A glutamate on a loop, just ahead of a helix, is the landmark of this site on subunit F of the archaeal A1A0-type ATP synthase. The rest of the site is mostly two helical stretches that mix small, hydrophobic and polar side chains, and the binder is an antibody Fv. Every structure and every effect on binding described here is computed, and none has been tested at the bench.

Target sequence: MRIIAIGSRVFVTSFQLAGVKGVKVESSAEALAEINKMGDTSDVGLVLLSDDIGKEIRTQLTTLRAKRPIPLIFELPSPGSKKEKVDYRALLKQILGV

Starting Fv: VH: QVQLQESGPGLVKPSETLSLTCTVSGFPISSYEWHWVRQAPGKGLEWLGVIYKSGRPKYNTPFTSRLTISVDTSKNQFSLKLSSVTAADTAVYYCARVADLTFDHWGQGTLVTVSS VL: EIVLTQSPDFQSVTPKEKVTITCRASQSVYDNLHWYQQKPDQSPKLLIKHASTLESGIPSRFSGSGSGTDFTLTINSLEAEDAATYYCQQLDGGSVTFGQGTKLEIK

Here is the predicted structure of the unmutated complex.
């Protein structure tokens, strides 16, 4: 199953070096539209979502998580939300159990 | 408290440019998406466009050639310019914030009349 | 583009009656359909978000239902102050559309 990152250009680019496909979005509405489409595909198992987007659609994400077991949706710190630079590769390894 | 206030000329001549400013208070403008919506007298609500947190706009299709939405973060303002106006552009113009896919805060609206 | 079609366009209603307004989307908007009330010379006011969630401060006589393409706003026991125009709205993929509006008047 594939892993897809959804967020700003900086967020998505941070995962490209780890071989994760990215979908750049401008808004939480665009992100939700992309996630909703994945309900009909079998090849996406994990979505890495920027948390500045996730907080704006929390109700909708809660509904999706309750209705669909896959893709799993993990919300990760957005770029610049932390004082220190976020180590997205380390976070991904932690999620995957490696 | 988030508050929005539209300002600008209430009368614009045909073929000229309609220009409005929305002043946002209570929150940094860079933290939300900001929209323009208009309503012709006696008519429904019509979405004009948005400016995203990135500073990039998106316009409703009929307005893509005439509409410019921009932001001035130092003044906590965003603005609308609509070029080549006609009487059909006479409307109340609202600025609004979107959060959680809804328009949760609206300005009071400002009437702009396009007349010779 | 997603078109929202409301029904009826206009309804004259007696106080205390149940009022039903519908909104049909040209394609699925899931539960992301929202309802607004607009009184004369006022800005729109959010009533119902995400098809069925009542906005804080809105009277419980208002309710919403539906998903996908067919949505309903219900006013149980209409009050005089509910005379207004009602709009449905969606925001899919960053584009916004409104229904054409439903005007309620008191008989």
């Amino acid at each position: 199953m594939r892993i897809i990152a959804i967020g700003s250009r900086v967020f998505v680019t941070s995962f490209q070096l780890a071989g994760v496909k990215g979908v750049k979005v401008e808004s939480s509405a665009e992100a939700l539209a992309e996630i909703n489409k994945m309900g009909d595909t079998s090849d996406v198992g994990l979505v890495l979502l920027s948390d500045d987007i996730g907080k704006e659609i929390r109700t909708q994400l809660t509904t999706l998580r309750a209705k669909r077991p896959i893709p799993l949706i993990f919300e990760l710190p957005s770029p610049g939300s932390k004082k220190e630079k976020v180590d997205y590769r380390a976070l991904l390894k932690q999620i995957l159990g490696v | 408290q988030v508050q929005l206030q539209e300002s600008g000329p209430g009368l614009v001549k045909p073929s000229e440019t309609l220009s409005l400013t929305c002043t946002v208070s209570g929150f940094p403008i860079s933290s939300y998406e900001w929209h323009w919506v208009r309503q012709a007298p006696g008519k429904g609500l019509e979405w004009l466009g948005v400016i995203y947190k990135s500073g990039r706009p998106k316009y409703n299709t009929p307005f893509t050639s005439r509409l410019t939405i921009s932001v001035d973060t130092s003044k906590n303002q965003f603005s609308l310019k609509l070029s080549s106006v006609t009487a059909a552009d006479t409307a109340v113009y609202y600025c609004a914030r979107v959060a959680d896919l809804t328009f949760d805060h609206w300005g009071q609206g400002t009437l702009v009349t396009v007349s010779s | 583009e997603i078109v929202l079609t409301q029904s009826p366009d206009f309804q004259s209603v007696t106080p205390k009656e149940k009022v039903t307004i519908t909104c049909r989307a040209s394609q699925s908007v899931y539960d992301n359909l929202h309802w607004y009330q607009q009184k004369p010379d006022q800005s729109p006011k959010l009533l119902i978000k995400h098809a069925s969630t009542l906005e804080s401060g809105i009277p419980s006589r208002f309710s919403g239902s539906g998903s996908g393409t067919d949505f309903t706003l219900t006013i149980n026991s209409l009050e005089a102050e509910d005379a207004a125009t009602y709009y449905c709205q969606q925001l899919d993929g960053g584009s916004v559309t409104f229904g054409q509006g439903t005007k309620l008047e008191i008989k």

Numbering runs sequentially along each chain, so it won't match standard antibody schemes. Binder residues are labeled heavy or light, and residues without a chain label are the target's.

The loop glutamate is E26, and in the starting model CDR-H2 surrounds it: heavy Y52 lies against E26 and S27, heavy S54 hydrogen-bonds to E26, and heavy R56 forms a salt bridge with it. Heavy K53 pairs with E56, which also has the like-charged heavy E33 nearby. Heavy L101 spans the two helical stretches at A29 and I57. Light L91 rests on A29, light Y30 leans on N36, and light H50 hydrogen-bonds to Q60. Each variant is made from the current lead and compared with it, beginning with this design.

Light Y30->T is computed to be unfavorable. The CDR-L1 tyrosine lies against N36, and with threonine the model no longer settles on a reliable pose for the complex. A short, branched side chain probably can't cover what the ring covers, though there are no trustworthy new contacts to confirm that.

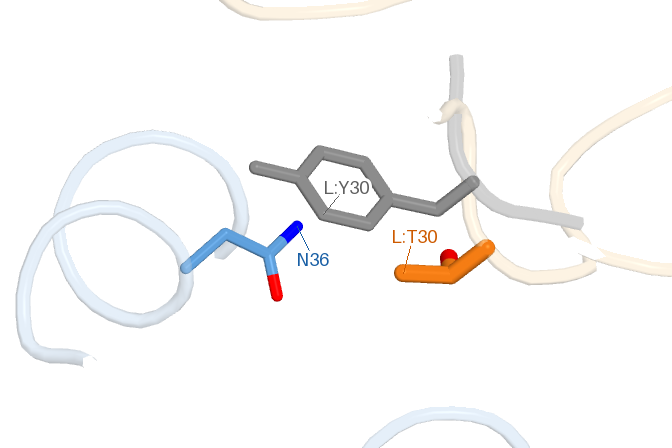
Light Y30->T beside target N36, with the old side chain in gray, the new one in orange and target residues in blue. Only one of the repeated predictions is pictured each time, with dashes for its possible hydrogen bonds; some don't hold up in repeat predictions, and the text doesn't count them.

Light L91->V, in CDR-L3, also comes out unfavorable in the computation. Leucine reaches the methyl group of A29, while the valine variant can't be placed with confidence. Valine is still hydrophobic, but it is shorter and branches next to the backbone, so reach or shape may be the problem.

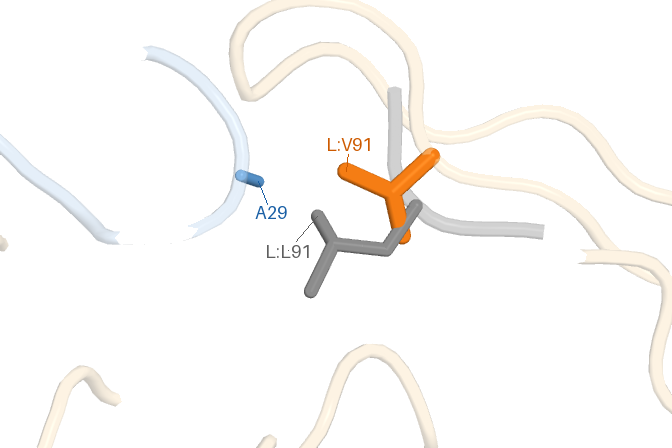
Light L91->V, shown with target A29.

Heavy P28->S is computed to be neutral, so the proline stays. Neither residue keeps a consistent contact with the target from this spot in CDR-H1, and whatever backbone freedom serine adds makes no evident difference.

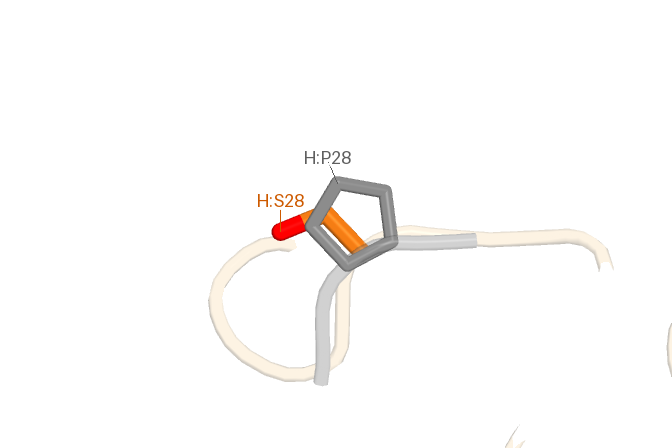
Heavy P28->S, with no target residue near enough to draw.

For light D31->Q, the prediction is again essentially unchanged. This CDR-L1 aspartate only grazes Q60 and T63, and glutamine brushes T63 and K67 just as lightly. Removing the charge and lengthening the side chain trades one marginal contact for another, and the mutation isn't kept.

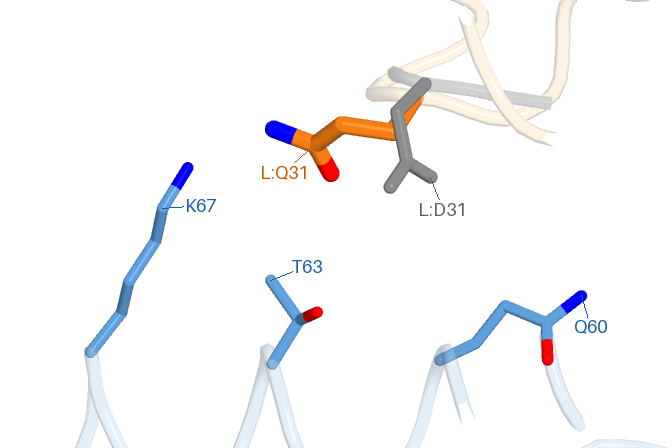
Light D31->Q near target Q60, T63 and K67.

Light G93->N is computed to be strongly unfavorable. The CDR-L3 glycine just skims A29, E30 and A33, and with asparagine there is no dependable pose. Faint contacts don't mean a position is free to change. Glycine may let the loop approach the helix closely, or adopt a backbone conformation that is costly for other residues.

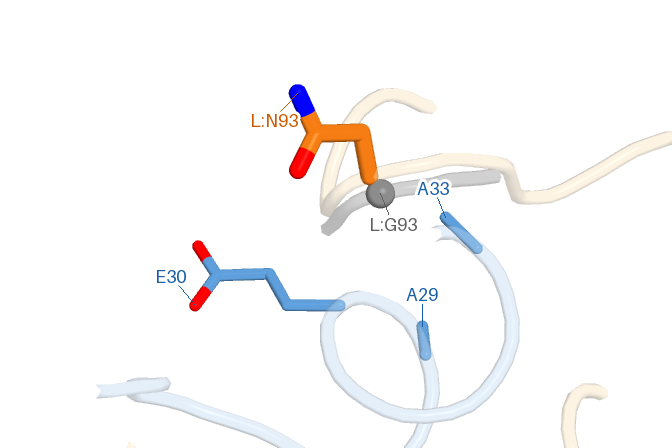
Light G93->N facing target A29, E30 and A33.

Light G93->R likewise has a large unfavorable effect in the model. You might expect arginine to pair with the nearby E30, but the glycine's light contacts give way to an uncertain pose. Two chemically different replacements faring so poorly suggests that space or loop geometry matters more here than charge.

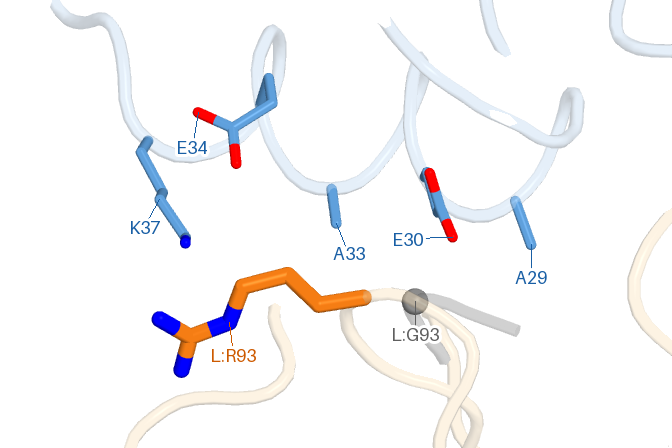
Light G93->R with target A29, E30, A33, E34 and K37.

Light Y30->K is computed to be unfavorable, leaving the starting design as the current lead. The ring that covers N36 is gone, and the docking again becomes uncertain. Lysine has the length that threonine lacks, so reach alone apparently doesn't replace tyrosine's broad, flat surface.

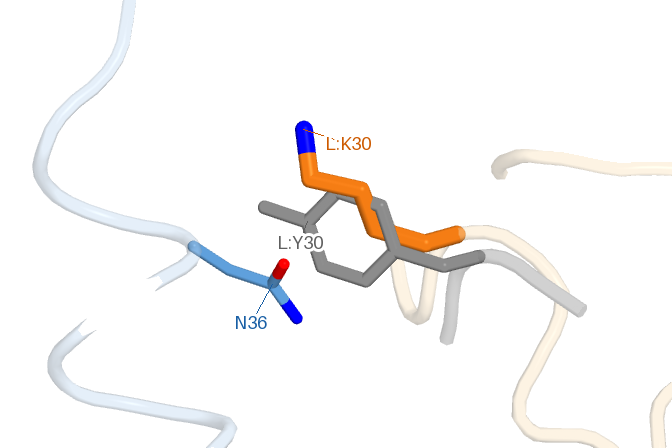
Light Y30->K next to target N36.

Heavy D100->Q is computed to be favorable and becomes the current lead. The CDR-H3 aspartate makes only glancing contact with E56, I57 and Q60, whereas glutamine lies against E56 and forms a hydrogen bond with it that involves the backbone. Elsewhere, heavy L101 picks up S28, and heavy K53 loses its salbridge partner E56. My reading is that replacing an acid with a neutral amide lets the loop settle beside an acidic target residue, and that this is worth more than the lost ion pair.

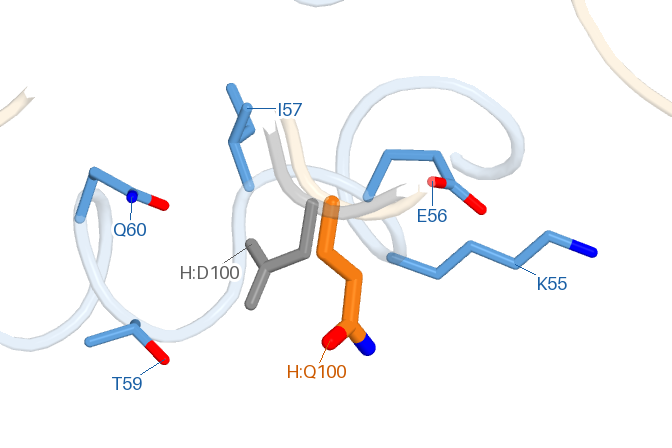
Heavy D100->Q among target K55, E56, I57, T59 and Q60.

With heavy R56->Y, the computed effect is neutral and the lead stays put. Arginine forms a salt bridge with E26 but also sits near the positive K24. Tyrosine gives up both the attraction and the repulsion and simply rests on E26, so the changes plausibly cancel.

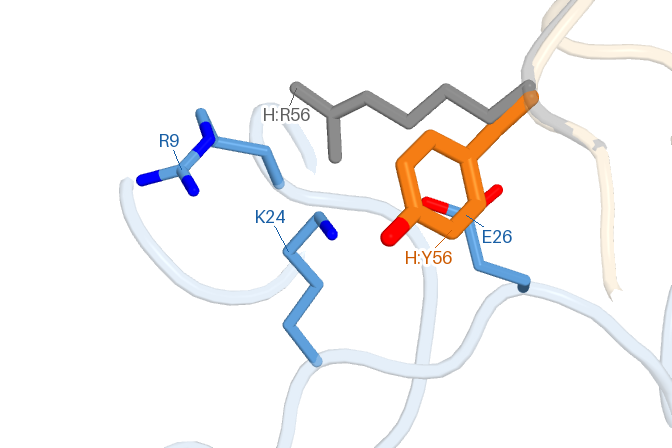
Heavy R56->Y with target R9, K24 and E26.

Heavy E33->N is predicted to be unfavorable. In the current lead this CDR-H1 glutamate only brushes S27, and asparagine has similarly faint contact with E26 and S27. Removing an acid near such an acidic site looks sensible on paper, and the contacts don't explain why it hurts.

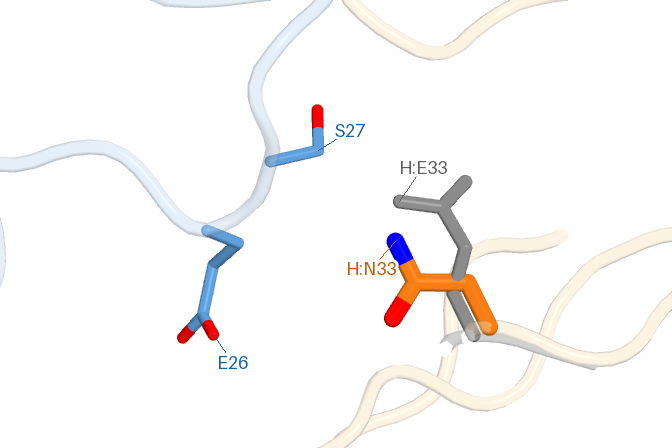
Heavy E33->N beside target E26 and S27.

Heavy R56->N is computed to be favorable, so the current lead now carries heavy D100->Q + heavy R56->N. Asparagine sits against E26 and hydrogen-bonds to it, replacing the salt bridge without putting a positive charge near K24. Tyrosine also removes that charge but makes no such bond. The likely advantage is therefore the combination of a neutral side chain and a direct polar link to E26.

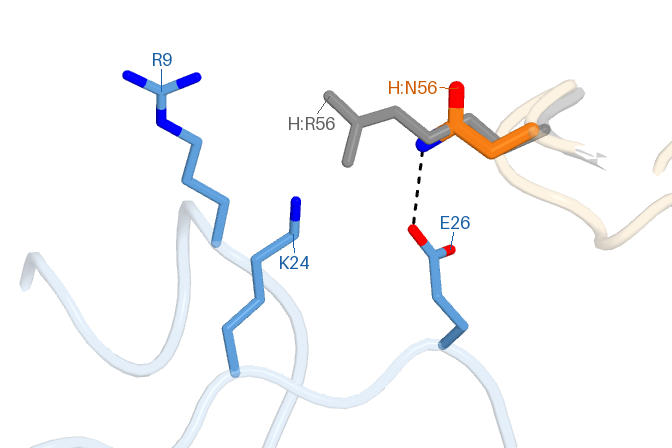
Heavy R56->N with target R9, K24 and E26.

The computation finds heavy L101->F strongly unfavorable. Phenylalanine keeps leucine's contacts with A29 and I57 and also lies against S28 and L32, which looks attractive in isolation. But heavy Q100 loses both its hydrogen bond and its packing with E56, and a hydrogen bond that light N32 makes to Q60 in the current lead disappears. The heavy K53 salt bridge to E56 returns without rescuing the variant. The larger ring probably finds room by displacing its neighbors, so it pays to look beyond the mutated residue.

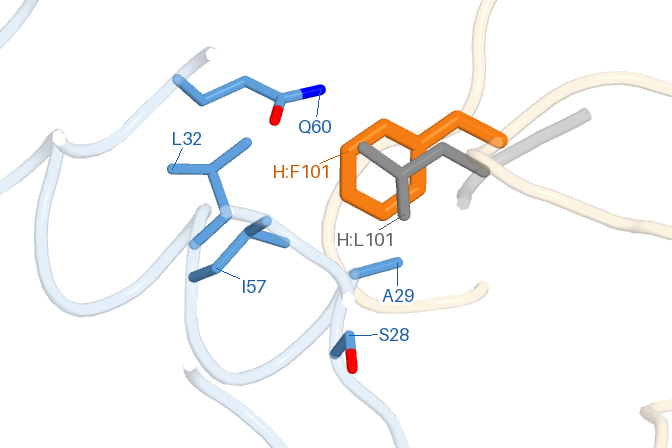
Heavy L101->F among target S28, A29, L32, I57 and Q60.

Light Y30->R is computed to be about neutral, and tyrosine is retained. Arginine lies against N36 just as tyrosine does. Its flat guanidinium group may stand in for the ring in a way that threonine and lysine can't, although those two were made on the starting design, so the comparison is imperfect.

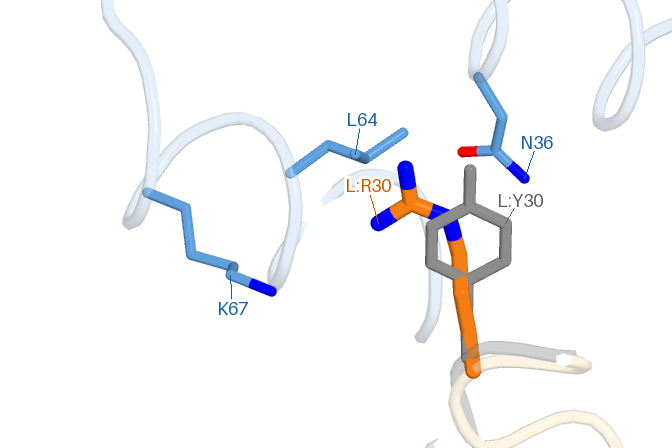
Light Y30->R with target N36, L64 and K67.

Heavy Q100->R leaves the prediction about where it is, so glutamine stays. Arginine preserves both the backbone hydrogen bond and the packing with E56, while the bond from light N32 to Q60 is lost. A positive charge brings no net gain, which suggests that this position mainly benefits from a longer side chain that isn't acidic.

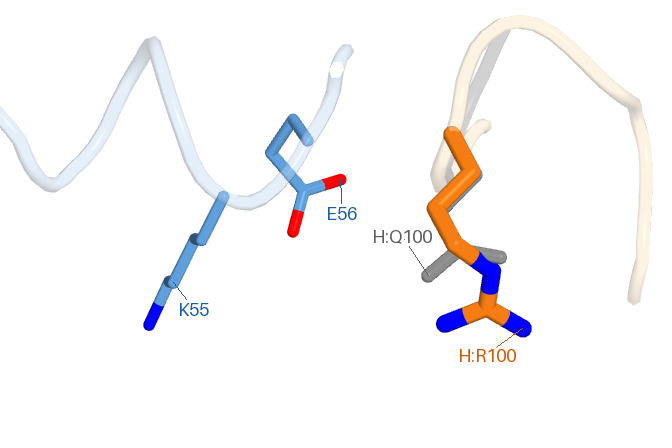
Heavy Q100->R beside target K55 and E56.

Heavy S54->Y is computed to be unfavorable. Serine's hydroxyl hydrogen-bonds to E26, whereas tyrosine makes no lasting contact with the target. It has a hydroxyl too, but presumably holds it too far from the backbone to serve the same purpose. A new salt bridge between heavy K53 and D52 doesn't make up the difference.

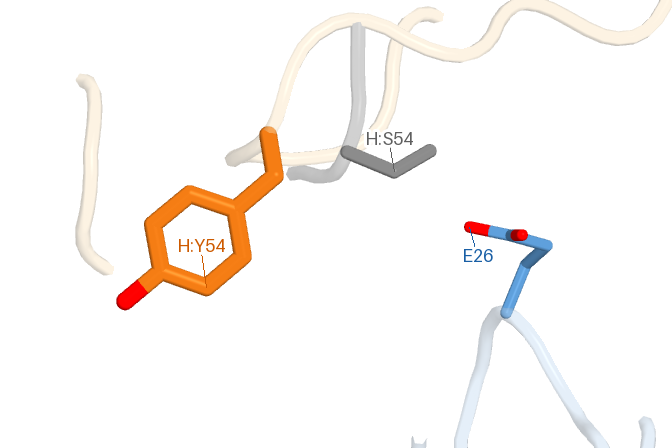
Heavy S54->Y, shown with target E26.

For light L91->K, the computed outcome is unfavorable. Lysine still rests on A29, as leucine does, and light N32 loses its hydrogen bond to Q60. A long, positively charged side chain may be hard to accommodate here, but the retained contact gives little to go on.

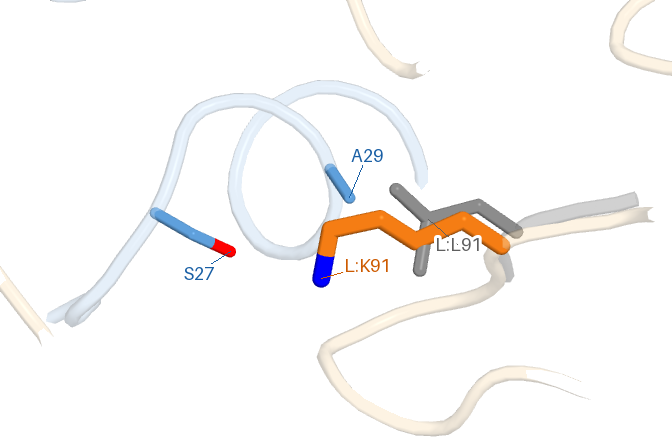
Light L91->K near target S27 and A29.

Light L91->D is computed to be favorable and joins the current lead. Aspartate also sits against A29, and the bond from light N32 to Q60 is lost here too, so that loss alone can't account for the lysine result. The position evidently doesn't require a hydrophobic residue, and valine argues against shortness being enough. Aspartate's particular shape or charge may suit the surroundings, but the contacts don't reveal how.

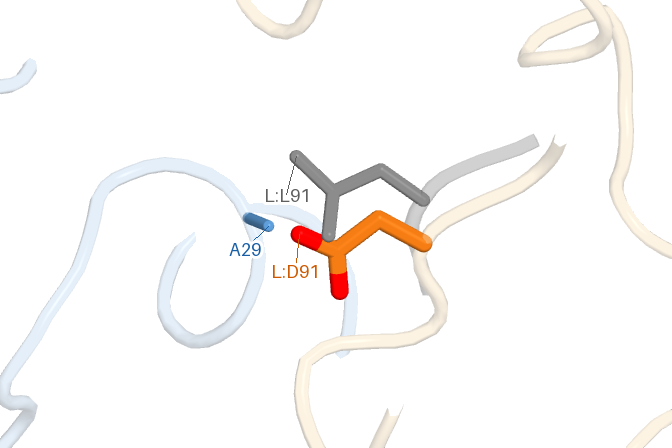
Light L91->D next to target A29.

Light G93->N, now on the lead that contains light D91, is computed to be unfavorable. Glycine only skims A29 and E30, while asparagine presses against E30 and A33, and light N32 regains its bond to Q60. The penalty is milder than on the starting design, yet the added contacts still don't pay off. That fits a cost in crowding or backbone strain, and glycine stays.

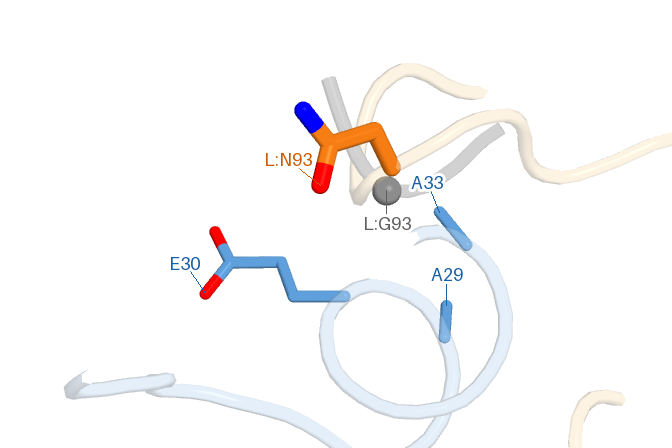
Light G93->N in the light D91 background, with target A29, E30 and A33.

The best design overall is heavy D100->Q + heavy R56->N + light L91->D. It is computed to be far more favorable than the start, and its interface is modeled with confidence.

Final Fv: VH: QVQLQESGPGLVKPSETLSLTCTVSGFPISSYEWHWVRQAPGKGLEWLGVIYKSGNPKYNTPFTSRLTISVDTSKNQFSLKLSSVTAADTAVYYCARVAQLTFDHWGQGTLVTVSS VL: EIVLTQSPDFQSVTPKEKVTITCRASQSVYDNLHWYQQKPDQSPKLLIKHASTLESGIPSRFSGSGSGTDFTLTINSLEAEDAATYYCQQDDGGSVTFGQGTKLEIK

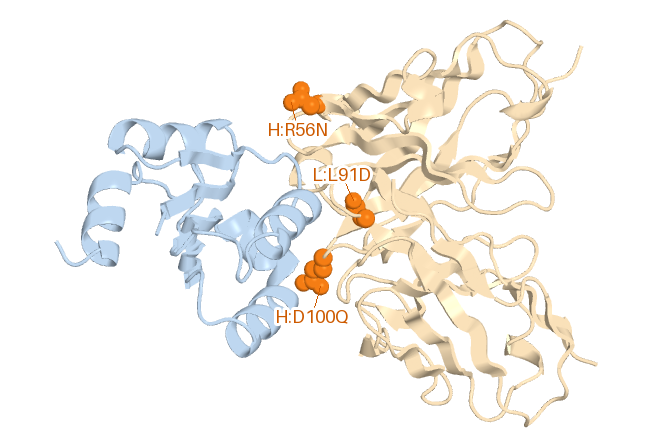
The whole final complex, with the target in pale blue, the binder in pale orange and the side chains that differ from the start as orange spheres.

For this target, the predictions favor neutral polar partners for the two glutamates. Around E26, that means compact hydrogen-bonding side chains, serine at heavy 54 and asparagine at heavy 56, with heavy Y52 covering E26 and S27. Against target E56, heavy 100 does best with a longer, nonacidic residue, glutamine and arginine being about equal. Between the helices, leucine at heavy 101 fits across S28, A29 and I57.

On the light chain, the models favor aspartate at light 91 against A29, glycine at light 93, and a side chain with a flat end, tyrosine or arginine, at light 30 over N36. Light H50 keeps its hydrogen bond to Q60, although neither it nor heavy Y52 is varied here. Heavy E33 is worth retaining despite its faint contacts, while heavy 28 and light 31 tolerate the one change tried at each.

The choices predicted to hurt are aromatic bulk at heavy 54 or heavy 101, aspartate at heavy 100, asparagine or arginine at light 93, valine or lysine at light 91, and threonine or lysine at light 30. In these models, an extra contact or salt bridge is a poor trade when it disturbs the hydrogen bonds to target E26 and E56.